The binder covered a largely helical, highly charged surface of a lysozyme inhibitor LprI family protein from Pseudomonas, where lysines, arginines and acidic side chains lay alongside a few aromatic rings. Structures and outcomes alike were computed rather than measured, so every effect on binding is a prediction.

Target sequence: MVDYANESYPAWKKSNEDMDKRYKQLMKEAEQEPKKDSASRLASAKDHWERFRADFCRSVSDTYGGAWSSTHESEYRVKLANQFKNIMDDYGW

Starting antibody Fv: VH: EVQLVESGGGLVKPGGSLKLSCAASGFTSIEYELSWVRQSPEKRLEWVAEVFTTEPYGYYPDTLTGRFTISRDNAKNTLYLEMTSLRSEDTAMYYCASEYLGEEYWGQGTLVTVSA VL: DIVMTQSPSSLAVSVGEKVTMSCRSSQSLNDDDDDPRYLAWFQQKPGQSPKMLIYWASTRYSGVPDRFTGSGSGTDFTLTISSVQAEDLAVYYCKQDYNGPTFGGGTKLEIK

Folding the sequences together gives this model.
């Protein structure tokens, strides 16, 4: 059972949308590749990355606790989304 | 395939409480949005509550904060909406919805009627 | 809250006609790169739950026919149906999720 703490609507959502849009552009390119493994490997990488982000950001939240836990978690969600987007921006160069 | 099935709606008197359920199945990602959206008899749509499944935080419109509480039973993959201090303006069809990477799903809705 | 205003509130057209409906937000929905990714359109047929038609202002949801086109940016957005079909009878809603999601009041499309 998960009891959700009440919070203001998350500022990190914008950086997450930027990353997701870039990911979908790459997926569209990967689906056009002759080898179908390219798209499935990218989808798997995104899934594993999301699992990594969830655990890491929760660890930050657990470490700081209290009134600051949501702020610290959000900051790392932004950092990680921007990092993944930057890596995807370099894809194919 | 993704399925969302709401239940728990019914007739309640003003000031009463009700707990809605949304049974979710068929998801392949751990990261997705789950939300409650209601539709009034006048057909207006209003977001009521939202969670991101990898966070412990619930998000609500300011006008509903304190009266509505969202929770989730991970073992049953069920989202709940607990509503208290119900008013006639809370009468609506309550939908459960989810979203990930442009894939969006809605349940059939469960009707809540608040009337004396 | 961002207020979403839709117009017209209703309209009736014949099969095959072009339909344009508008959605206006009380503040810009563009990100820092002037990308209007926070606007979506939904279709609700009688007796059904809403279904997504368009997301990110102009991207068609899977399975949505080509006759549905979303466009616009900033505060002004348009849904166009190039050749209306009988099954398009519905109420159409816009939604923003730039911050706490809000919906427009809807445009009811009737078929003559």
């Amino acid at each position: 059972m998960v009891d959700y703490a009440n919070e203001s609507y998350p500022a990190w959502k914008k950086s997450n949308e930027d990353m997701d849009k870039r990911y979908k552009q790459l997926m569209k390119e990967a689906e056009q590749e002759p080898k179908k493994d390219s798209a499935s490997r990218l989808a798997s990488a995104k899934d594993h990355w999301e699992r990594f982000r969830a655990d890491f950001c929760r660890s930050v939240s657990d470490t700081y606790g209290g009134a600051w836990s949501s702020t610290h978690e959000s900051e790392y969600r932004v950092k990680l989304a921007n990092q993944f987007k930057n890596i995807m921006d370099d894809y194919g160069w | 395939e993704v399925q969302l099935v709401e239940s728990g709606g019914g007739l309640v008197k003003p000031g009463g409480s009700l707990k809605l359920s949304c049974a979710a199945s068929g998801f392949t990602s751990i990261e997705y949005e789950l939300s409650w959206v209601r539709q009034s008899p006048e057909k207006r749509l209003e977001w009521v509550a939202e969670v991101f499944t990898t966070e412990p935080y619930g998000y609500y419109p300011d006008t509903l904060t304190g009266r509505f509480t969202i929770s989730r039973d991970n073992a049953k993959n069920t989202l709940y909406l607990e509503m208290t201090s119900l008013r006639s303006e809370d009468t609506a069809m309550y939908y459960c919805a989810s979203e990930y990477l442009g894939e969006e799903y809605w349940g059939q809705g469960t009707l809540v009627t608040v009337s004396a | 809250d961002i207020v979403m205003t839709q117009s017209p509130s209703s309209l009736a057209v014949s099969v095959g006609e072009k339909v344009t409906m508008s959605c206006r937000s009380s503040q810009s929905l563009n990100d820092d790169d002037d990308d209007p990714r926070y606007l979506a359109w939904f279709q609700q047929k009688p007796g059904q739950s809403p279904k997504m038609l368009i997301y990110w202002a102009s991207t068609r949801y899977s399975g949505v026919p080509d006759r549905f086109t979303g466009s616009g940016s900033g505060t002004d957005f348009t849904l166009t149906i190039s050749s209306v079909q009988a099954e398009d009878l519905a109420v159409y809603y816009c939604k923003q999720d730039y911050n706490g999601p809000t919906f427009g009041g809807g445009t009811k499309l009737e078929i003559k």

Binder residues are marked HC (heavy chain) or LC (light chain) and numbered sequentially along each chain, without an antibody numbering scheme. Unmarked residues belong to the target. Each trial was made from, and compared with, the best design so far, called the parent.

Trial 1 put glycine in place of LC Pro101, a CDR-L3 residue that rested against the target's Tyr9. Predicted affinity fell, and the mutation was dropped. The variant could not be placed on the target with confidence. Glycine removes both a small nonpolar ring and a restraint on the backbone, and either loss may have loosened the loop.

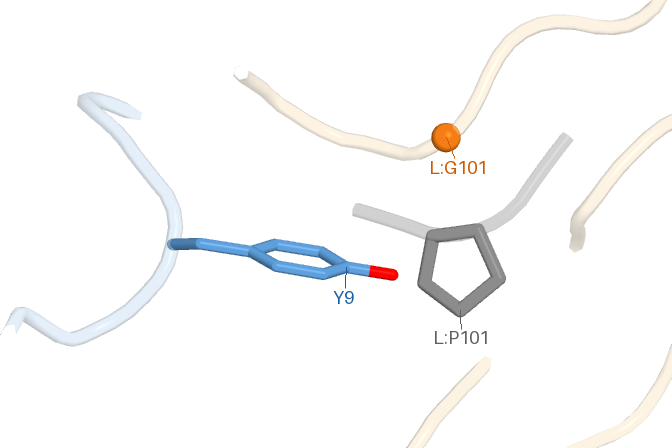
Glycine in place of LC Pro101 near Tyr9, with the old side chain gray, the new residue orange and the target's residues blue. In every panel, a dashed line is a polar contact in that particular model; the discussion ignores those that don't recur across predictions.

Trial 2 combined leucine in place of HC Ile30, aspartate in place of HC Glu31 and phenylalanine in place of LC Trp56. The isoleucine had touched Arg51, the glutamate had lain against Glu50 while forming salt bridges with Arg53 and Arg77, and the tryptophan had covered Lys21 and Lys24. Predicted affinity fell sharply, so the parent stayed. No reliable pose emerged. The shorter aspartate may have failed to reach the arginines, but its effect could not be separated from the others.

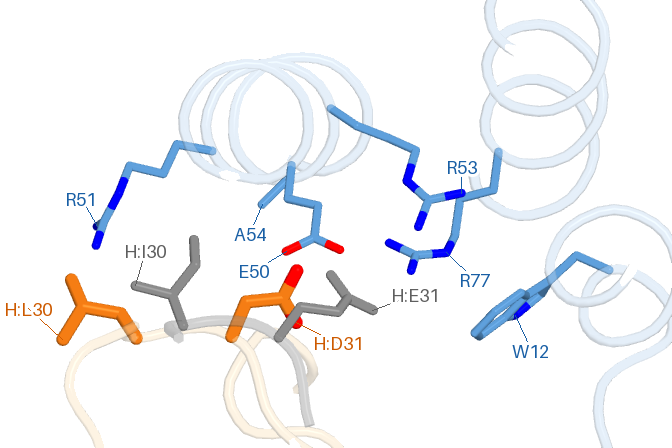
Aspartate in place of HC Glu31 and leucine in place of HC Ile30, laid onto the parent's pose near Glu50, Arg51, Arg53 and Arg77.

Trial 3 put serine in place of HC Pro56 in CDR-H2, where the proline lay against Arg58 and shared a backbone hydrogen bond with Ala5. A large rise in predicted affinity made this variant the parent. The serine held no consistent contact itself, but HC Tyr57 gained a hydrogen bond to Ser69, and HC Glu55 came near the like-charged Glu73. Freeing the backbone from the proline ring may have let the loop settle more comfortably.

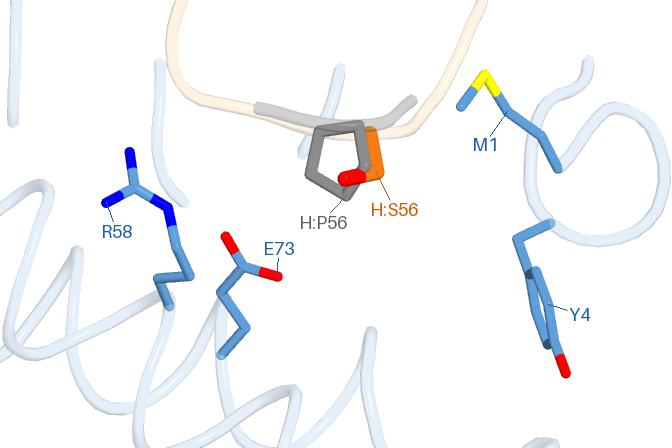
Serine in place of HC Pro56, with target Met1, Tyr4, Arg58 and Glu73.

Trial 4 tested valine in place of HC Glu55, which touched and hydrogen-bonded to Trp12 while sitting close to Glu73. Predicted affinity fell steeply, and the glutamate was kept. The model gave no dependable arrangement for the complex. A long polar side chain was probably worth more here than relief from the nearby negative charge.

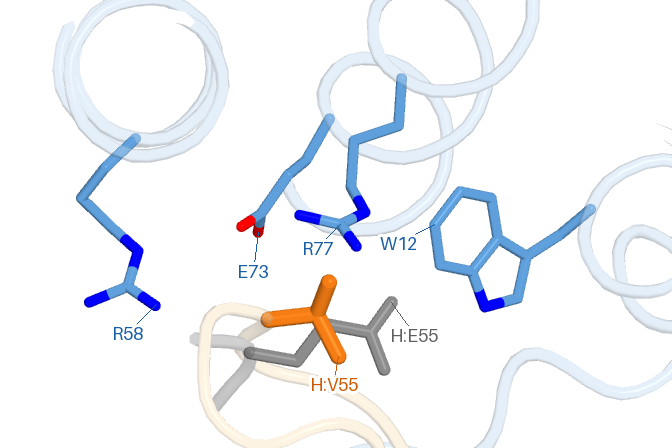
Valine in place of HC Glu55, with target Trp12, Arg58, Glu73 and Arg77.

Trial 5 brought together serine in place of HC Thr54, aspartate in place of HC Tyr100 and isoleucine in place of HC Leu101. The threonine had touched Ala54 and hydrogen-bonded to Arg77. In CDR-H3, the tyrosine had packed against and hydrogen-bonded to Glu50, while the leucine had nestled among Asp20, Tyr23 and Lys24, its backbone bonding to that lysine. The result was a large fall in predicted affinity, and none was retained. The binding geometry was uncertain. Trading an aromatic hydrogen-bond donor for a negative charge beside Glu50 was a plausible cause, though not an isolated one.

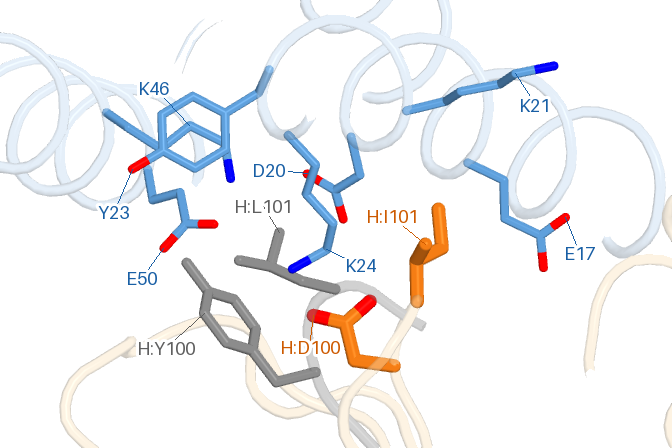
Isoleucine in place of HC Leu101 and aspartate in place of HC Tyr100, near Asp20, Tyr23, Lys24 and Glu50.

Trial 6 introduced asparagine in place of HC Ser56, glutamine in place of HC Tyr59 and asparagine in place of HC Tyr100. The serine had no regular partner, HC Tyr59 lay against Ala5 and Pro10, and HC Tyr100 held Glu50. Predicted affinity fell far below that of the parent, which was kept. Without a trustworthy pose, new contacts could not be read. The loss of aromatic packing in two loops may have been responsible.

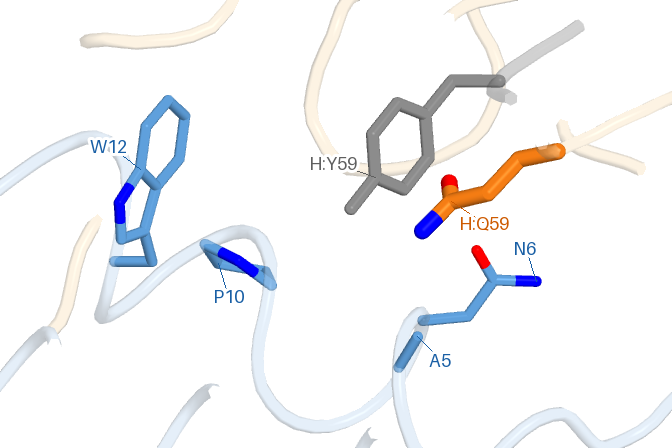
Glutamine in place of HC Tyr59, with target Ala5, Asn6, Pro10 and Trp12.

Trial 7 put tyrosine in place of LC Asp35, a CDR-L1 residue salt-bridged to Lys21. Predicted affinity fell, and the aspartate stayed. The tyrosine found no lasting partner, and the binder shifted. Salt bridges formed from HC Glu99 to Lys13 and from LC Asp32 and LC Asp33 to Lys14, but heavy-chain hydrogen bonds to Trp12, Ser69 and Glu50 disappeared. The bulky ring may have favored a poorer overall fit, for which the new charge pairs did not compensate.

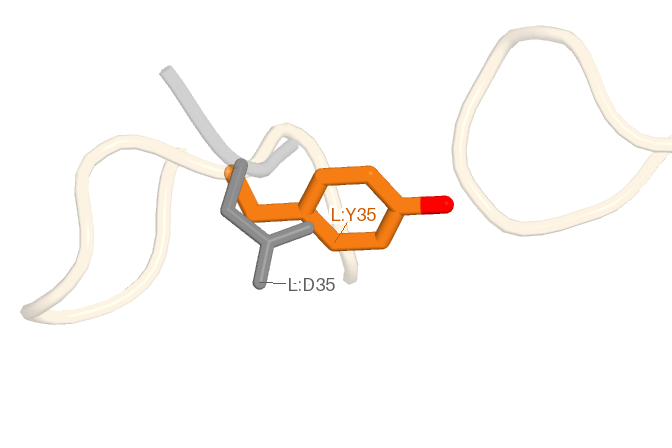
Tyrosine in place of LC Asp35, with the parent laid onto the new pose.

Trial 8 combined serine in place of HC Tyr57, histidine in place of HC Leu101 and glutamate in place of LC Tyr55. HC Tyr57 had hydrogen-bonded to Ser69 and the backbone of Ser70, the leucine had sat among Asp20, Tyr23 and Lys24, and the framework residue LC Tyr55 had hydrogen-bonded to Lys24. The set was discarded after predicted affinity fell. In an altered pose, the serine was disengaged, the histidine touched Tyr23 and hydrogen-bonded to Glu50, and the glutamate paired with Lys24. HC Tyr100 lost its hold on Glu50, suggesting that the new polar contacts came at the expense of existing ones.

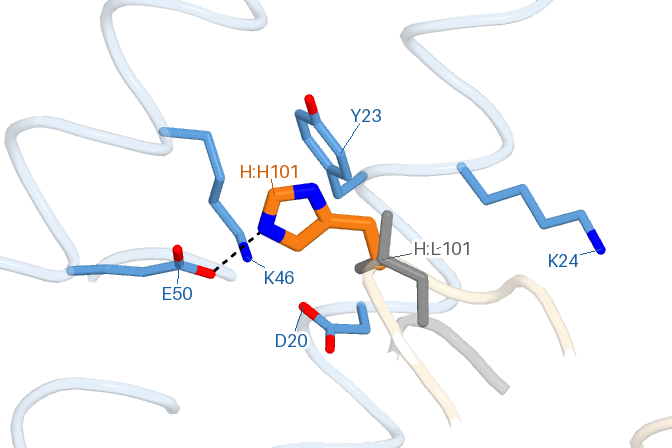
Histidine in place of HC Leu101, near Asp20, Tyr23, Lys24 and Glu50.

Trial 9 introduced phenylalanine in place of HC Tyr57, leucine in place of LC Tyr38 and leucine in place of LC Gly100. HC Tyr57 had bonded to Ser69 and Ser70, LC Tyr38 had lain against Lys14 and Glu17, and the glycine had only grazed Tyr9. Predicted affinity rose, and all three passed into the new parent. The binder repositioned, with the phenylalanine against Ala5, Ser70 and Glu73, LC Leu38 against Glu17, and LC Leu100 against Asn6 and Tyr9. HC Ser56 now hydrogen-bonded to Glu73 and HC Glu55 no longer crowded that acid, although salt bridges to Lys21 and Lys24 were lost. Added nonpolar packing may have helped, but no single mutation could be credited.

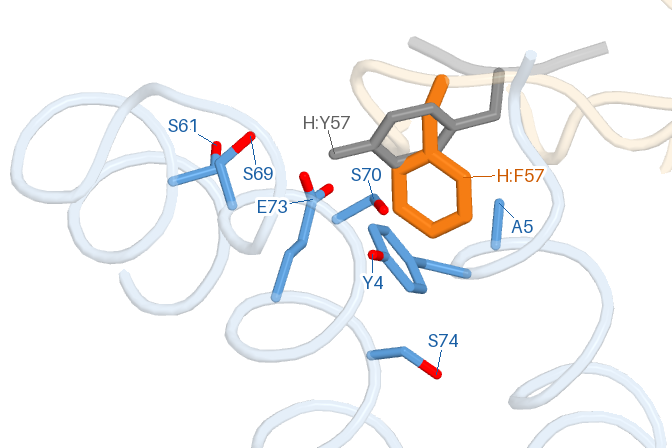
Phenylalanine in place of HC Tyr57, near Ala5, Ser69, Ser70 and Glu73.

Trial 10 tested aspartate in place of HC Glu33 in CDR-H1, which paired with Lys13 but lay near the like-charged Glu17. Predicted affinity was about unchanged, and the parent stood. The aspartate kept the salt bridge and cleared Glu17, while HC Glu50 also paired with Lys13. Either length of acid seemed adequate here.

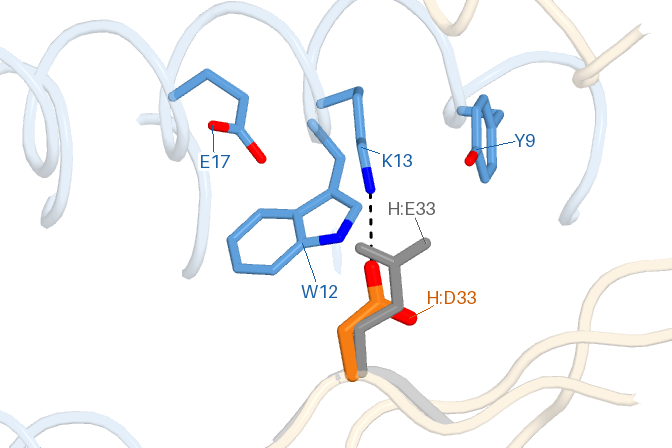
Aspartate in place of HC Glu33, with target Tyr9, Trp12, Lys13 and Glu17.

Trial 11 put threonine in place of LC Asp97, a CDR-L3 residue that leaned on Lys13. Predicted affinity held roughly level, so the mutation was not adopted. Threonine made the same contact, and elsewhere HC Glu103 regained a salt bridge to Lys24. In this pose the position apparently did not need a charge.

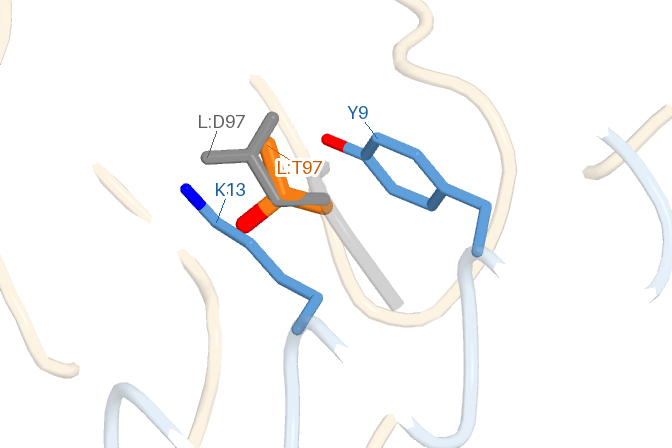
Threonine in place of LC Asp97, with target Tyr9 and Lys13.

Trial 12 tried alanine in place of LC Asp35, which by then touched Lys14 and formed a salt bridge with it. There was little change in predicted affinity, and the parent remained. The alanine only brushed Lys14 and Asp18. This salt bridge probably contributed little, as is common when water competes for the charges, and the earlier tyrosine result may have owed more to bulk than to lost charge.

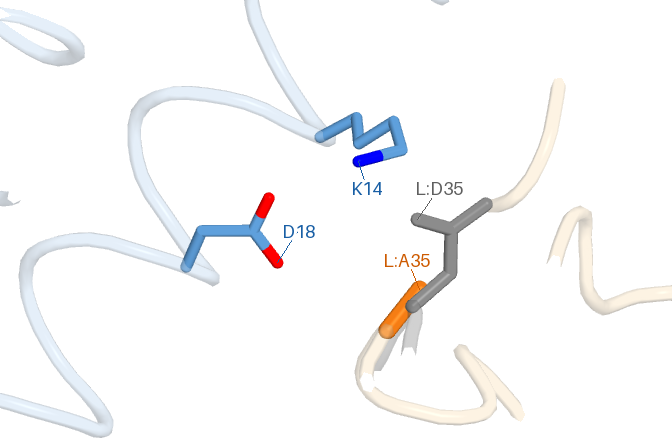
Alanine in place of LC Asp35, with target Lys14 and Asp18.

Trial 13 put glutamine in place of LC Tyr61, a CDR-L2 residue with no persistent contact to the target. Predicted affinity rose, and the variant became the parent. The glutamine did not engage the target either, so the contacts did not explain the gain.

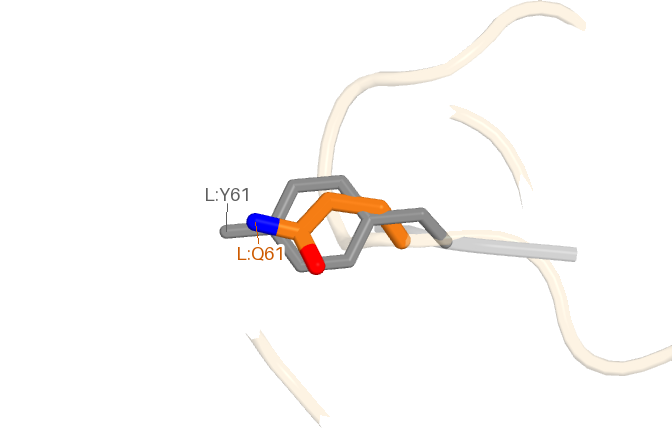
Glutamine in place of LC Tyr61, with no target residue near enough to be drawn.

Trial 14 combined valine in place of HC Glu55, asparagine in place of LC Pro36 and phenylalanine in place of LC Asn99. In this parent the glutamate formed a salt bridge with Arg77, the proline rested on Glu17 and Asp18, and LC Asn99 touched Pro10. Predicted affinity fell, and all three were left behind. Valine still touched Arg77 but could not pair with its charge, the new asparagine hydrogen-bonded to Asp18, and phenylalanine merely skimmed Tyr9 and Pro10. LC Asp35 lost its bridge to Lys14, while HC Glu50 gained one to Lys13. Valine was a likely contributor, given its effect alone in trial 4.

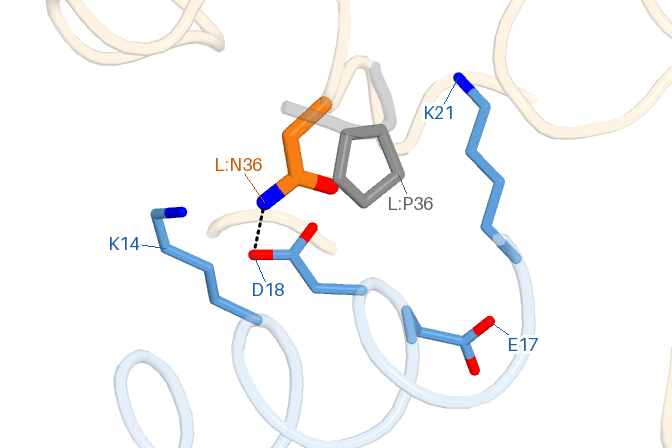
Asparagine in place of LC Pro36, with target Lys14, Glu17, Asp18 and Lys21.

Trial 15 repeated threonine in place of LC Asp97 on the newer parent, where the aspartate still lay against Lys13. Predicted affinity again stayed about the same, and the aspartate was retained. Threonine preserved the contact, supporting the inference that a small neutral side chain sufficed.

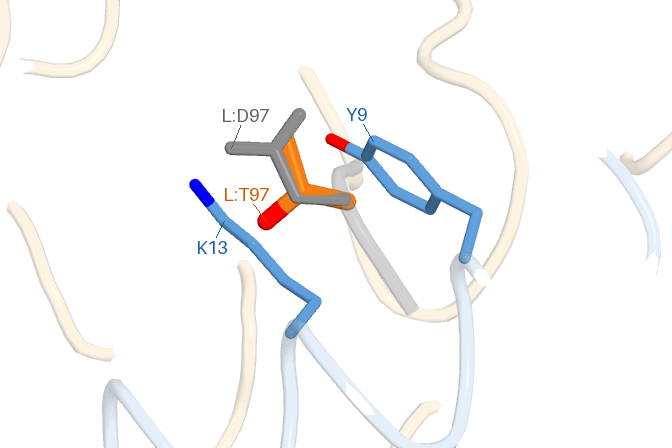
Threonine in place of LC Asp97, beside target Tyr9 and Lys13.

Trial 16 tested serine in place of HC Thr54, which touched Ala54 and hydrogen-bonded to Arg77. With predicted affinity essentially unmoved, the parent was kept. Serine maintained both contacts, so the threonine's methyl group seemed dispensable. This pointed toward the CDR-H3 mutations as the cause of the fall in trial 5, although the parent had changed since then.

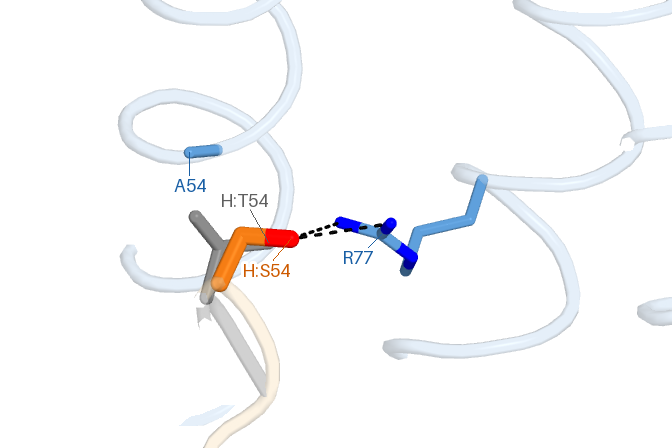
Serine in place of HC Thr54, with target Ala54 and Arg77.

The best design came from trial 13 and carried serine in place of HC Pro56, phenylalanine in place of HC Tyr57, leucine in place of both LC Tyr38 and LC Gly100, and glutamine in place of LC Tyr61. Its interface was modeled with confidence, and its predicted affinity was far above that of the start.

Final sequence: VH: EVQLVESGGGLVKPGGSLKLSCAASGFTSIEYELSWVRQSPEKRLEWVAEVFTTESFGYYPDTLTGRFTISRDNAKNTLYLEMTSLRSEDTAMYYCASEYLGEEYWGQGTLVTVSA VL: DIVMTQSPSSLAVSVGEKVTMSCRSSQSLNDDDDDPRLLAWFQQKPGQSPKMLIYWASTRQSGVPDRFTGSGSGTDFTLTISSVQAEDLAVYYCKQDYNLPTFGGGTKLEIK

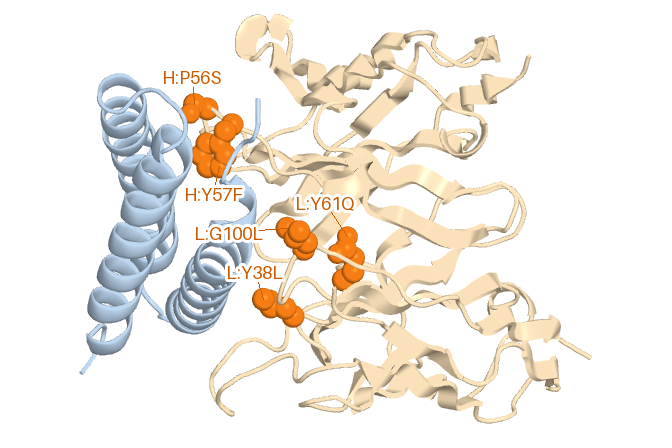
The whole final complex, with the target pale blue, the binder pale orange and the side chains that differ from the start as orange spheres.

Overall, the predictions favored acidic side chains facing the target's basic residues: HC Glu31 at Arg53 and Arg77, HC Glu55 at Arg77, and either acid at HC position 33 for Lys13. Around these they favored aromatic and nonpolar packing, with HC Tyr100 on Glu50, HC Leu101 and LC Trp56 around Lys24, and HC Phe57, HC Tyr59, LC Leu100 and LC Pro101 along the stretch from Ala5 to Tyr9. Most of these positions were tested only in combination, so their individual shares remained uncertain. The clearest single gain came from a small polar residue replacing proline at HC position 56, and glutamine at LC position 61 helped without a direct contact.

The models tolerated serine at HC position 54, threonine at LC position 97 and alanine at LC position 35. They disfavored valine at HC position 55, glycine at LC position 101, tyrosine at LC position 35 and every variant that removed HC Tyr100 or broke its hydrogen bond to Glu50, even when new salt bridges formed elsewhere.